# Side-chain requirements of a minibinder against archaeal eL30

The target is the archaeal large ribosomal subunit protein eL30.

Target sequence: MIDLGRALKSAMTTGKVVFGVEQTEKMIRNGEAKLVIVAKNCPSDFVSSKGHGVPVYQFDGTNMELGALCGKPFSVSSIAVIDKGASNILSLG

Starting binder sequence: MRVEIDKVGEGKFRVRVFDGDRLIETFLADLKKKTLLVIDNDPNYGILEDKAPVKSKEHFANIVKIYLMTQGFSDEKADKIVNKIRNN

Predicted structure:
Amino acid sequence: MIDLGRALKSAMTTGKVVFGVEQTEKMIRNGEAKLVIVAKNCPSDFVSSKGHGVPVYQFDGTNMELGALCGKPFSVSSIAVIDKGASNILSLG
Amino acid sequence: MRVEIDKVGEGKFRVRVFDGDRLIETFLADLKKKTLLVIDNDPNYGILEDKAPVKSKEHFANIVKIYLMTQGFSDEKADKIVNKIRNN
């Protein structure tokens, strides 16, 4: 059982992540995304689907809650993990 | 995607972000009180809110710029848009 907030903060500081459905889709299509995290209300069917071949973890919260977990005052509907860094975040996938 | 930036009072800004005609995110900054209210209009979950501190006009502009980049705006385009905040 992993603490998503701690894992995300570690990936953000020691690895590489991108925020938002547009950047996530780009990283899926260019082959750089290792894991996709989506809020319950993510508006993108493509990003939320498993059809693109990148593991998808559905966060049990809204886009505003996911934003807060990442230290953002605004909504975040999806996150793509590019480089886990020191985190254990890829264990979600 | 369309962005409207309004100075709604001394040190008070409203930024509204639209997907077509649908309002998706609103930023309400009060720079005298150093407060920021962010409102997301989710079609299924209704109105979602978060409050945060905001230190300055530049800090507010940067928050909005980062949000716009998550929505697909380039760094250059997002920066150009938020210059309306910086210049008022």
């Amino acid at each position: 059982m992993i603490d998503l907030g701690r894992a995300l903060k570690s990936a953000m500081t020691t690895g590489k992540v991108v925020f938002g459905v547009e950047q996530t889709e780009k990283m899926i299509r260019n082959g750089e995304a290792k894991l996709v995290i989506v809020a319950k209300n993510c508006p993108s069917d493509f990003v939320s689907s498993k059809g693109h071949g990148v593991p998808v973890y559905q966060f049990d919260g809204t886009n505003m809650e996911l934003g807060a977990l990442c230290g953002k005052p605004f909504s975040v509907s999806s996150i793509a993990v590019i480089d886990k860094g020191a985190s254990n975040i890829l264990s979600l996938g | 995607m369309r962005v409207e930036i309004d100075k709604v009072g001394e040190g008070k800004f409203r930024v509204r972000v639209f997907d077509g005609d649908r309002l998706i995110e609103t930023f309400l900054a009060d720079l005298k009180k150093k407060t920021l209210l962010v409102i997301d209009n989710d079609p299924n979950y209704g109105i979602l809110e978060d409050k945060a501190p905001v230190k300055s006009k530049e800090h507010f502009a940067n928050i909005v710029k980062i949000y716009l980049m998550t929505q697909g705006f380039s760094d250059e385009k997002a920066d150009k848009i938020v210059n309306k905040i910086r210049n008022n």

All structures and outcomes described here are computed predictions, unconfirmed by experiment.

## 1. Methionine in place of Asp50

The first mutant carries methionine in place of Asp50, which lies on binder strand 5 against target Met64. The mutation leaves the predicted hold on the target tighter than that of the starting design, and the mutant becomes the incumbent, the best design so far and the basis for further mutation.

Met50 touches target Met64, Ala68 and Pro73, a nonpolar patch that probably suits it better than it suits a carboxylate. Target Pro73 also gains binder Ile63 as a packing partner, while losing Leu36 and Val38.

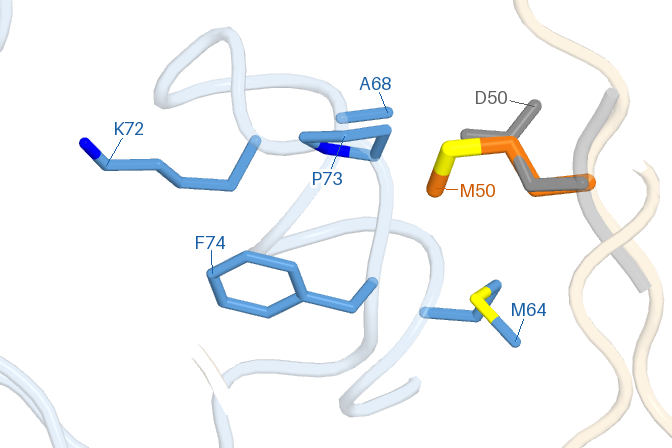
Methionine (orange) in place of binder Asp50 (gray), with target Met64, Ala68, Lys72, Pro73 and Phe74 in blue. Throughout, dashed lines are the polar contacts of just the one model drawn; the text counts only contacts that most of the models share.

## 2. Leucine in place of Ala52

Leucine in place of Ala52 enlarges a strand 5 residue that only grazes target Pro73. Predicted target engagement falls far below that of the incumbent, which is retained. No reliable binding arrangement emerges, so contacts offer no explanation, although leucine may crowd its present surroundings.

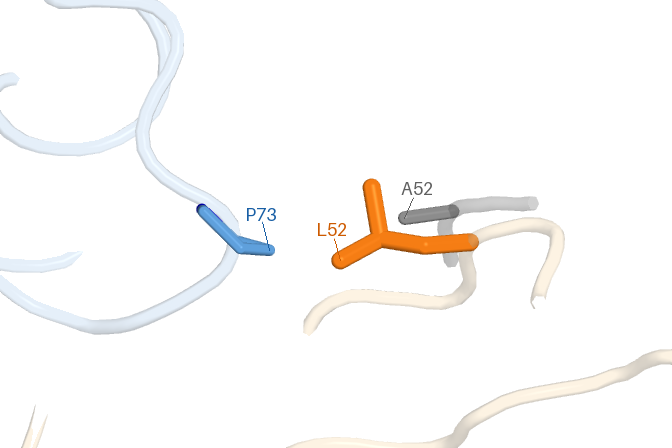
Leucine in place of binder Ala52, with target Pro73.

## 3. Isoleucine in place of Ala52

The same position, at the edge of target Pro73, next receives isoleucine in place of Ala52. Against the incumbent, this mutant loses heavily on predicted affinity and is set aside. Again the binder cannot be placed with confidence, suggesting that extra bulk here is awkward, at least among these neighbors.

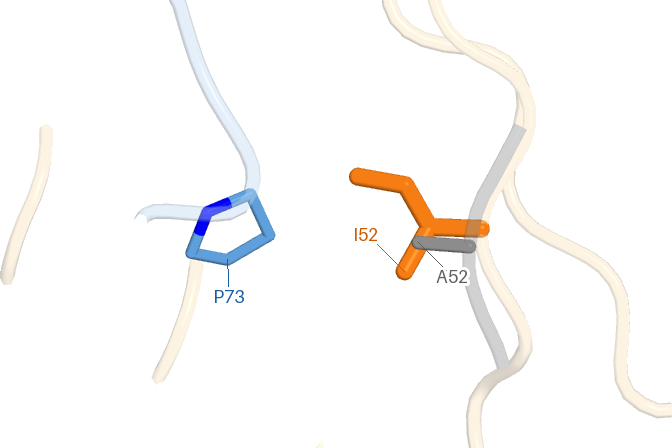
Isoleucine in place of binder Ala52, with target Pro73.

## 4. Aspartate in place of Glu25, arginine in place of Leu36

This mutant combines aspartate in place of Glu25, on strand 3, with arginine in place of Leu36, on strand 4. Glu25 hydrogen-bonds to the backbone and side chain of target Ser75, while Leu36 scarcely reaches target Pro73. The complex is predicted to be much looser than the incumbent's, and neither mutation is kept.

Its geometry is uncertain. A shortened reach toward Ser75 and a charge beside the proline are both plausible causes, which this pair cannot separate.

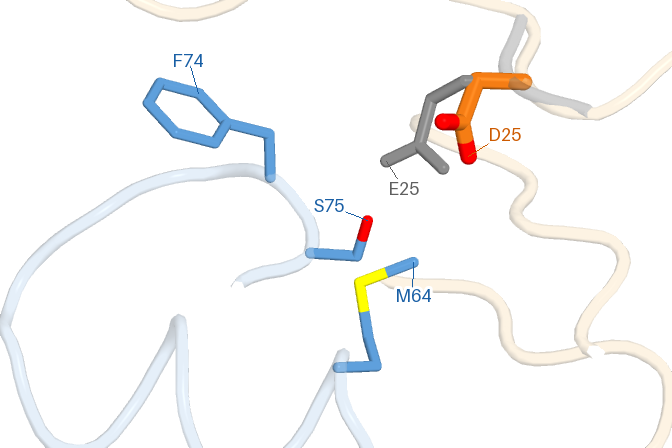
Aspartate in place of binder Glu25, overlaid on the incumbent's pose with target Met64, Phe74 and Ser75.

## 5. Glutamine in place of Tyr45

Glutamine in place of Tyr45 removes a strand 5 ring that rests against target Lys40, Asn41 and Thr62. The mutant is expected to be a far poorer binder than the incumbent, so tyrosine stays. No dependable complex is obtained; possibly a flexible amide cannot replace the broad packing surface of the ring.

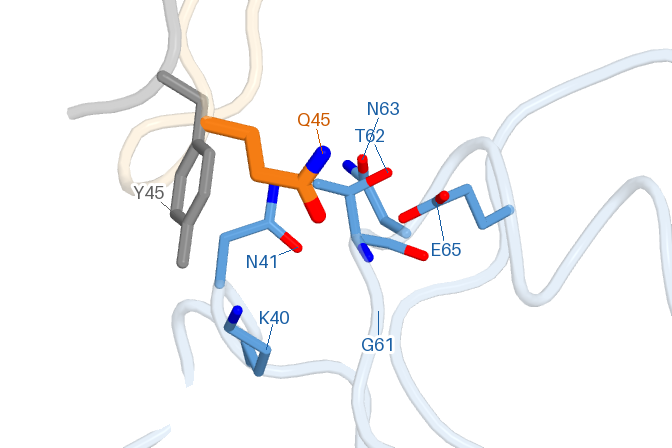
Glutamine in place of binder Tyr45, overlaid on the incumbent's pose near target Lys40, Asn41 and Thr62.

## 6. Threonine in place of Val38, methionine in place of Ile66

Threonine in place of Val38, on strand 4, accompanies methionine in place of Ile66, on helix 1. Both original residues contact target Phe74. Together the mutations tighten the modelled hold relative to the incumbent, and both are carried forward.

Each new residue still meets Phe74. Thr38 adds a hydrogen bond to the backbone of target Pro73, and binder Leu36 regains its packing against that proline. Threonine offers a hydroxyl within a valine-like shape, and methionine may adapt to the aromatic ring, but neither can be credited alone.

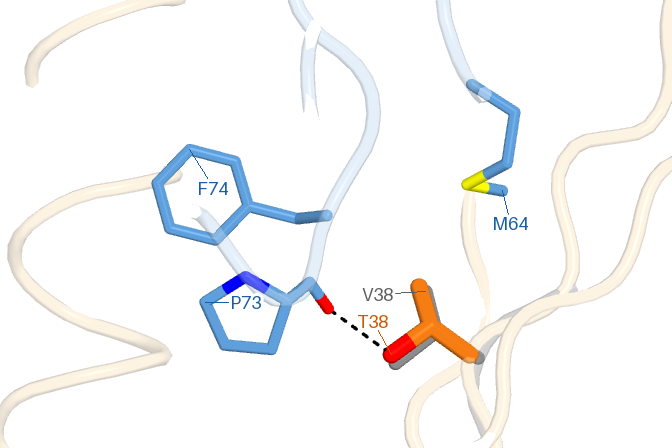
Threonine in place of binder Val38, with target Met64, Pro73 and Phe74.

## 7. Aspartate in place of Met50, asparagine in place of Thr70

Aspartate in place of Met50 is paired with asparagine in place of Thr70. Met50 covers target Met64, Ala68 and Pro73, and Thr70, on helix 1, meets target Phe19. The computed effect is a large reduction in target engagement, and the incumbent stands.

The mutant has no trustworthy placement. Reversing the first mutation probably contributes, but the starting design accommodates Asp50, so asparagine or the changed surroundings may also matter.

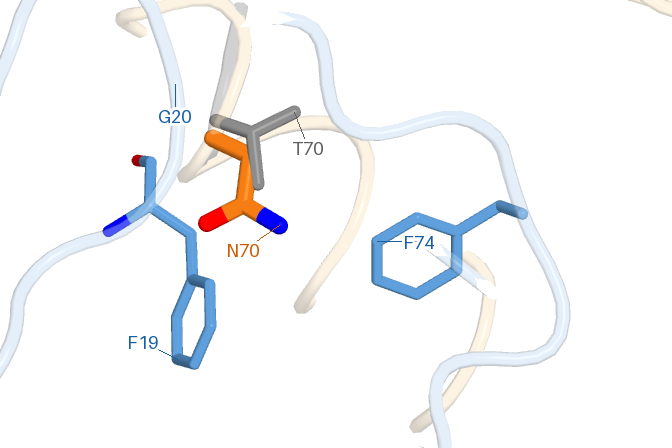
Asparagine in place of binder Thr70, overlaid on the incumbent's pose with target Phe19, Gly20 and Phe74.

## 8. Proline in place of Met50

Proline in place of Met50 again alters the residue facing target Met64, Ala68 and Pro73. The mutant loses to the incumbent on predicted affinity by a wide margin and is dropped. Its binding mode is unresolved. Proline lacks both methionine's reach and a backbone amide hydrogen, so it may disturb strand 5 as well as uncover the patch.

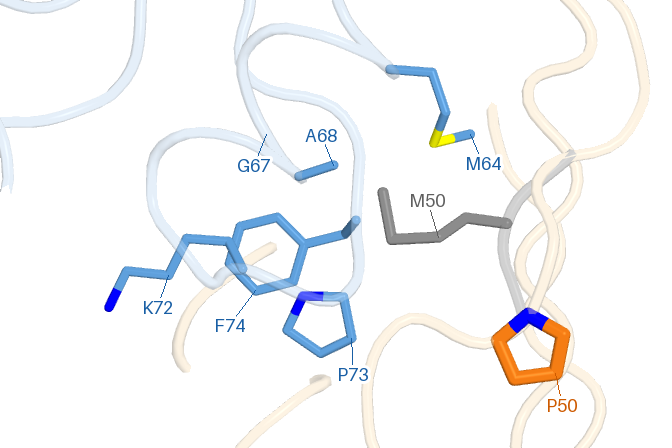
Proline in place of binder Met50, overlaid on the incumbent's pose near target Met64, Ala68 and Pro73.

## 9. Glutamine in place of Asp40

Glutamine in place of Asp40 changes a strand 4 residue that hydrogen-bonds to target Asn63 and Ser75 and also lies against the serine. The modelled complex is tighter than the incumbent's, and this mutant succeeds it.

Gln40 keeps the hydrogen bonds, though not the packing against Ser75. Binder Thr38 now reaches target Met64, and binder Met50 reaches target Phe74. The longer, neutral side chain may satisfy the same polar partners while letting its neighbors settle closer.

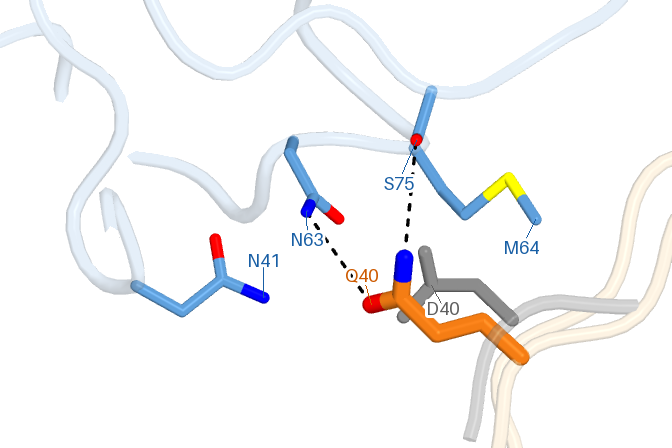
Glutamine in place of binder Asp40, with target Asn41, Asn63, Met64 and Ser75.

## 10. Isoleucine in place of Ala52, phenylalanine in place of Thr70

Here isoleucine in place of Ala52 joins phenylalanine in place of Thr70. The alanine just brushes target Pro73, and the threonine contacts target Phe19. The result is predicted to be a poorer binder than the incumbent and is not kept.

This time Ile52 fits against Pro73, although binder Leu36 loses that contact, and Phe70 spans target Phe19, Lys72 and Phe74. The new contacts do not explain the loss, which might reflect strain from either larger residue.

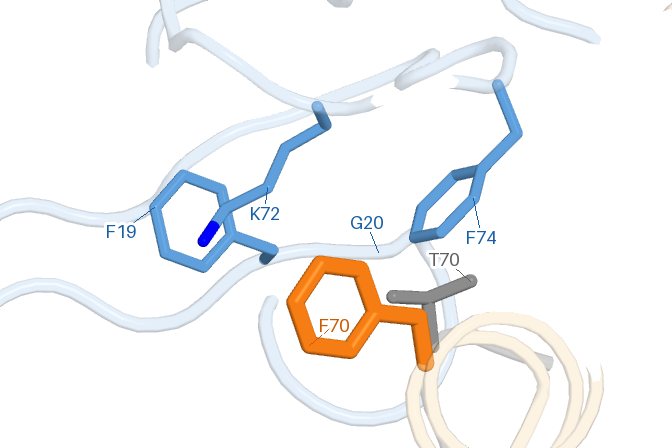
Phenylalanine in place of binder Thr70, with target Phe19, Gly20, Lys72 and Phe74.

## 11. Aspartate in place of Glu25, serine in place of Asp42

Aspartate in place of Glu25 is now combined with serine in place of Asp42. Glu25 hydrogen-bonds to target Ser75, while Asp42, on strand 4, both hydrogen-bonds to and rests against target Asn41. The pair leaves the predicted hold looser than the incumbent's and is discarded.

Asp25 hardly reaches Ser75, and Ser42 keeps only the hydrogen bond. Binder Thr38 also loses its contacts with target Met64, Pro73 and Phe74, suggesting that one or both shortenings unsettle the neighboring interface.

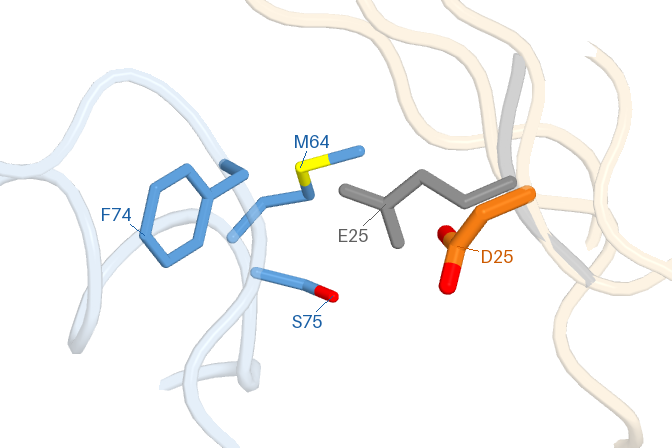
Aspartate in place of binder Glu25, with target Met64, Phe74 and Ser75.

## 12. Valine in place of Met50

Valine in place of Met50 shortens a side chain that now touches target Met64, Ala68, Pro73 and Phe74. Predicted engagement is reduced relative to the incumbent, so methionine remains. Val50 keeps Met64 and Pro73 but misses Ala68 and Phe74, implying that this patch rewards length as well as hydrophobicity.

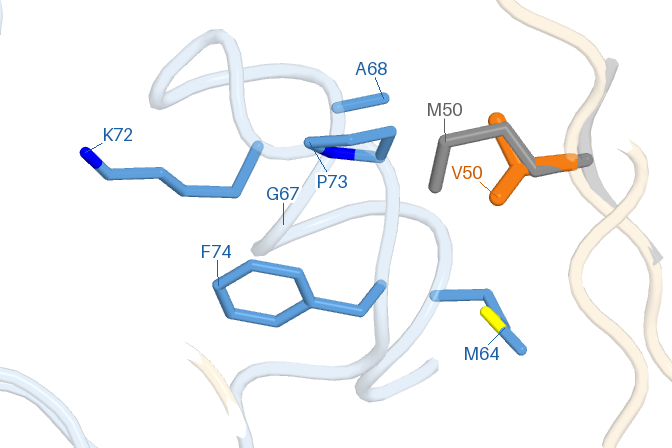
Valine in place of binder Met50, near target Met64, Ala68, Pro73 and Phe74.

## 13. Valine in place of Leu36

Valine in place of Leu36 trims a strand 4 residue lying against target Pro73. The mutant roughly ties on predicted affinity, and the incumbent is kept. Val36 makes no consistent target contact, and binder Ile63 leaves target Phe74, but binder Ala52 now meets Pro73. The leucine contact appears dispensable, perhaps because a neighbor compensates.

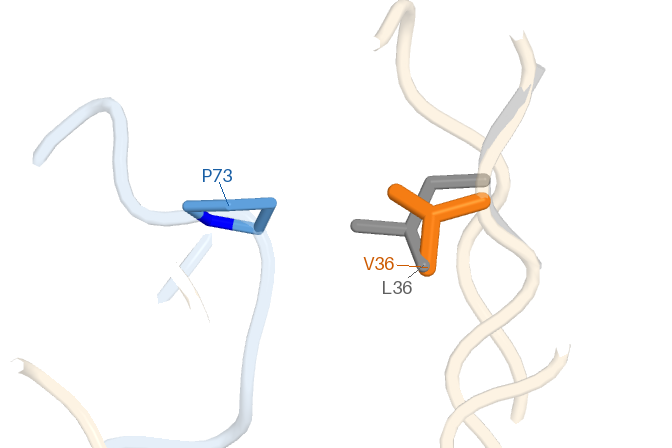
Valine in place of binder Leu36, with target Pro73.

## 14. Tryptophan in place of Glu25

Tryptophan in place of Glu25 puts an indole where a carboxylate hydrogen-bonds to target Ser75. The complex is expected to be far looser than the incumbent's, and the mutation is rejected. No convincing arrangement is found. Tryptophan presumably fails to accept those hydrogen bonds, and its bulk may also obstruct the approach.

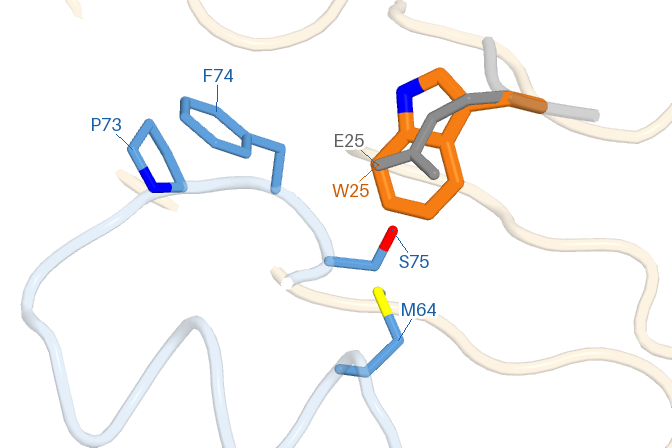
Tryptophan in place of binder Glu25, with target Met64, Pro73, Phe74 and Ser75.

## 15. Leucine in place of Tyr67

On helix 1, leucine in place of Tyr67 replaces an aromatic partner of target Phe74. This is predicted to give a poorer binder than the incumbent, which stands. Leu67 still touches Phe74, so the contacts alone do not account for the difference; ring against ring may simply be the better fit.

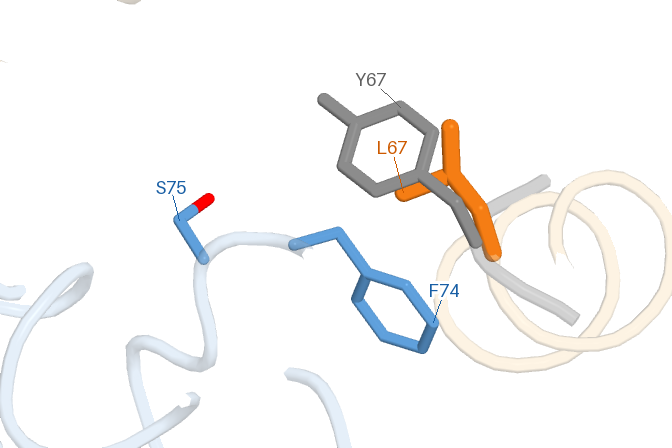
Leucine in place of binder Tyr67, with target Phe74 and Ser75.

## 16. Aspartate in place of Glu25

Aspartate in place of Glu25, now on its own, shortens the partner of target Ser75 by one methylene while preserving its charge. The mutation leaves the computed hold looser than the incumbent's, and glutamate is retained.

Asp25 loses the hydrogen bonds and only skims Ser75, while binder Thr38 no longer lies against target Met64 or Phe74. Charge without reach appears insufficient, which could also explain much of the loss in mutant 11.

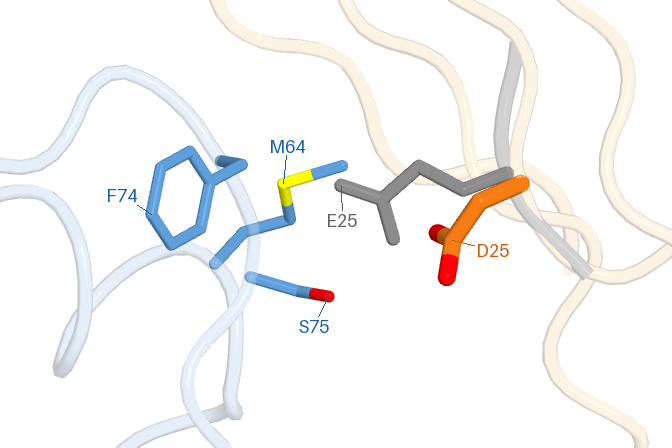
Aspartate in place of binder Glu25, beside target Met64, Phe74 and Ser75.

## 17. Glycine in place of Leu48

Glycine in place of Leu48 removes a strand 5 side chain that covers target Thr62 and Met64. Modelled engagement drops sharply relative to the incumbent, so leucine stays.

Gly48 has only marginal contact with Met64. Binder Asp42 and Tyr45 both leave target Asn41; Tyr45 instead touches target Pro43 and hydrogen-bonds through its backbone to target Asn63, while binder Gln40 meets Met64. These shifts apparently cannot replace the lost packing, and glycine may also loosen the strand.

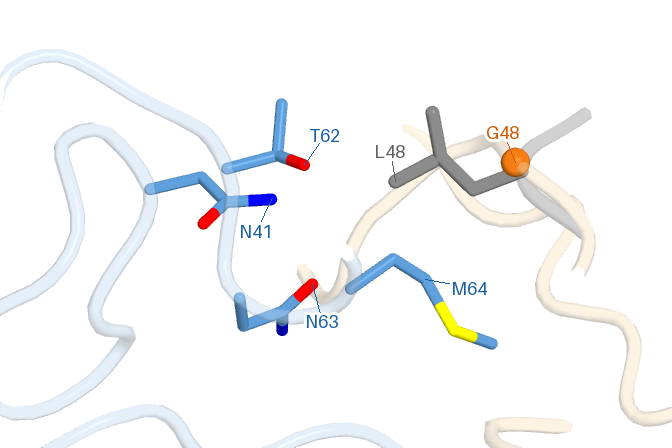
Glycine in place of binder Leu48, with target Asn41, Thr62, Asn63 and Met64.

## 18. Glutamate in place of Met66, serine in place of Thr70

Helix 1 receives glutamate in place of Met66 and serine in place of Thr70. In the incumbent, Met66 contacts target Lys72 and Phe74, and Thr70 contacts target Phe19. The mutant is about level with the incumbent on predicted affinity and does not replace it.

These contacts all persist, and Glu66 adds a salt bridge to Lys72. The cost of partly burying a charge, or the smaller serine, may offset any benefit.

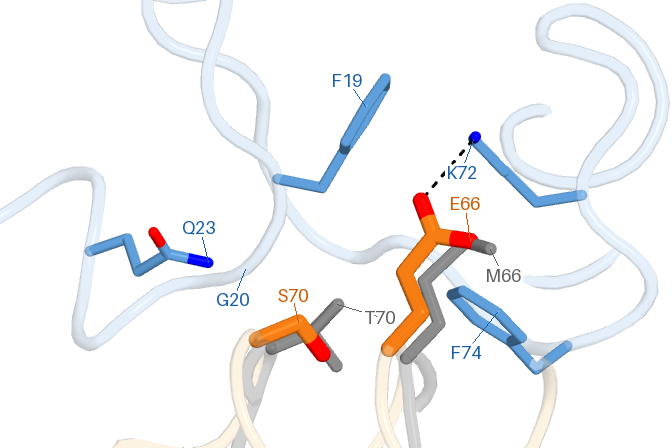
Glutamate in place of binder Met66 and serine in place of binder Thr70, near target Phe19, Lys72 and Phe74.

## The preferred design and what the target favors

Mutant 9 is the best overall, with far better predicted binding than the starting design. It differs from the start by Thr38, Gln40, Met50 and Met66.

Final binder sequence: MRVEIDKVGEGKFRVRVFDGDRLIETFLADLKKKTLLTIQNDPNYGILEMKAPVKSKEHFANIVKMYLMTQGFSDEKADKIVNKIRNN

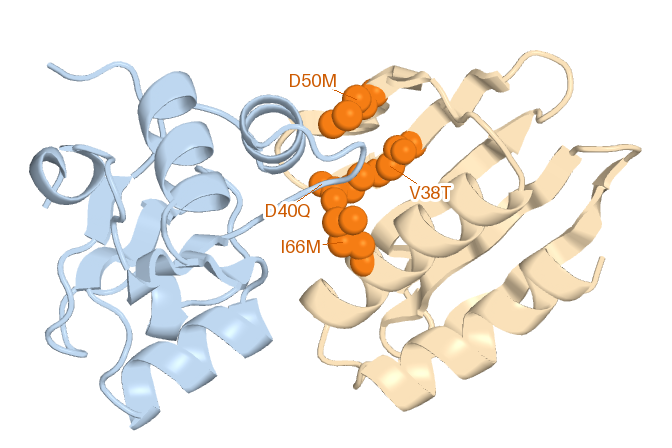
The whole final complex, with the target pale blue, the binder pale orange and the side chains that differ from the start as orange spheres.

The predictions favor nonpolar cover over target Met64, Ala68, Pro73 and Phe74. On the binder, this means a long hydrophobic side chain at position 50, leucine at 48 and an aromatic ring at 67, with Phe27, Ile63 and Met66 completing the surroundings of target Phe74. Binder Thr38, favored together with Met66, supplies a hydroxyl to the backbone of target Pro73.

At the polar margin, they favor sufficient reach: binder Glu25 for target Ser75, and binder Gln40 for target Asn63 and Ser75. Binder Tyr45 provides a broad ring against target Lys40, Asn41 and Thr62, and binder Asp42 also engages that asparagine.

There appears to be room in the binder for valine at 36, or for glutamate at 66 together with serine at 70. The predictions disfavor a shorter or bulky aromatic residue at 25, loss of the ring at 45 or 67, glycine at 48, aspartate, valine or proline at 50, and leucine or isoleucine at 52. Added contacts alone do not ensure tighter predicted binding.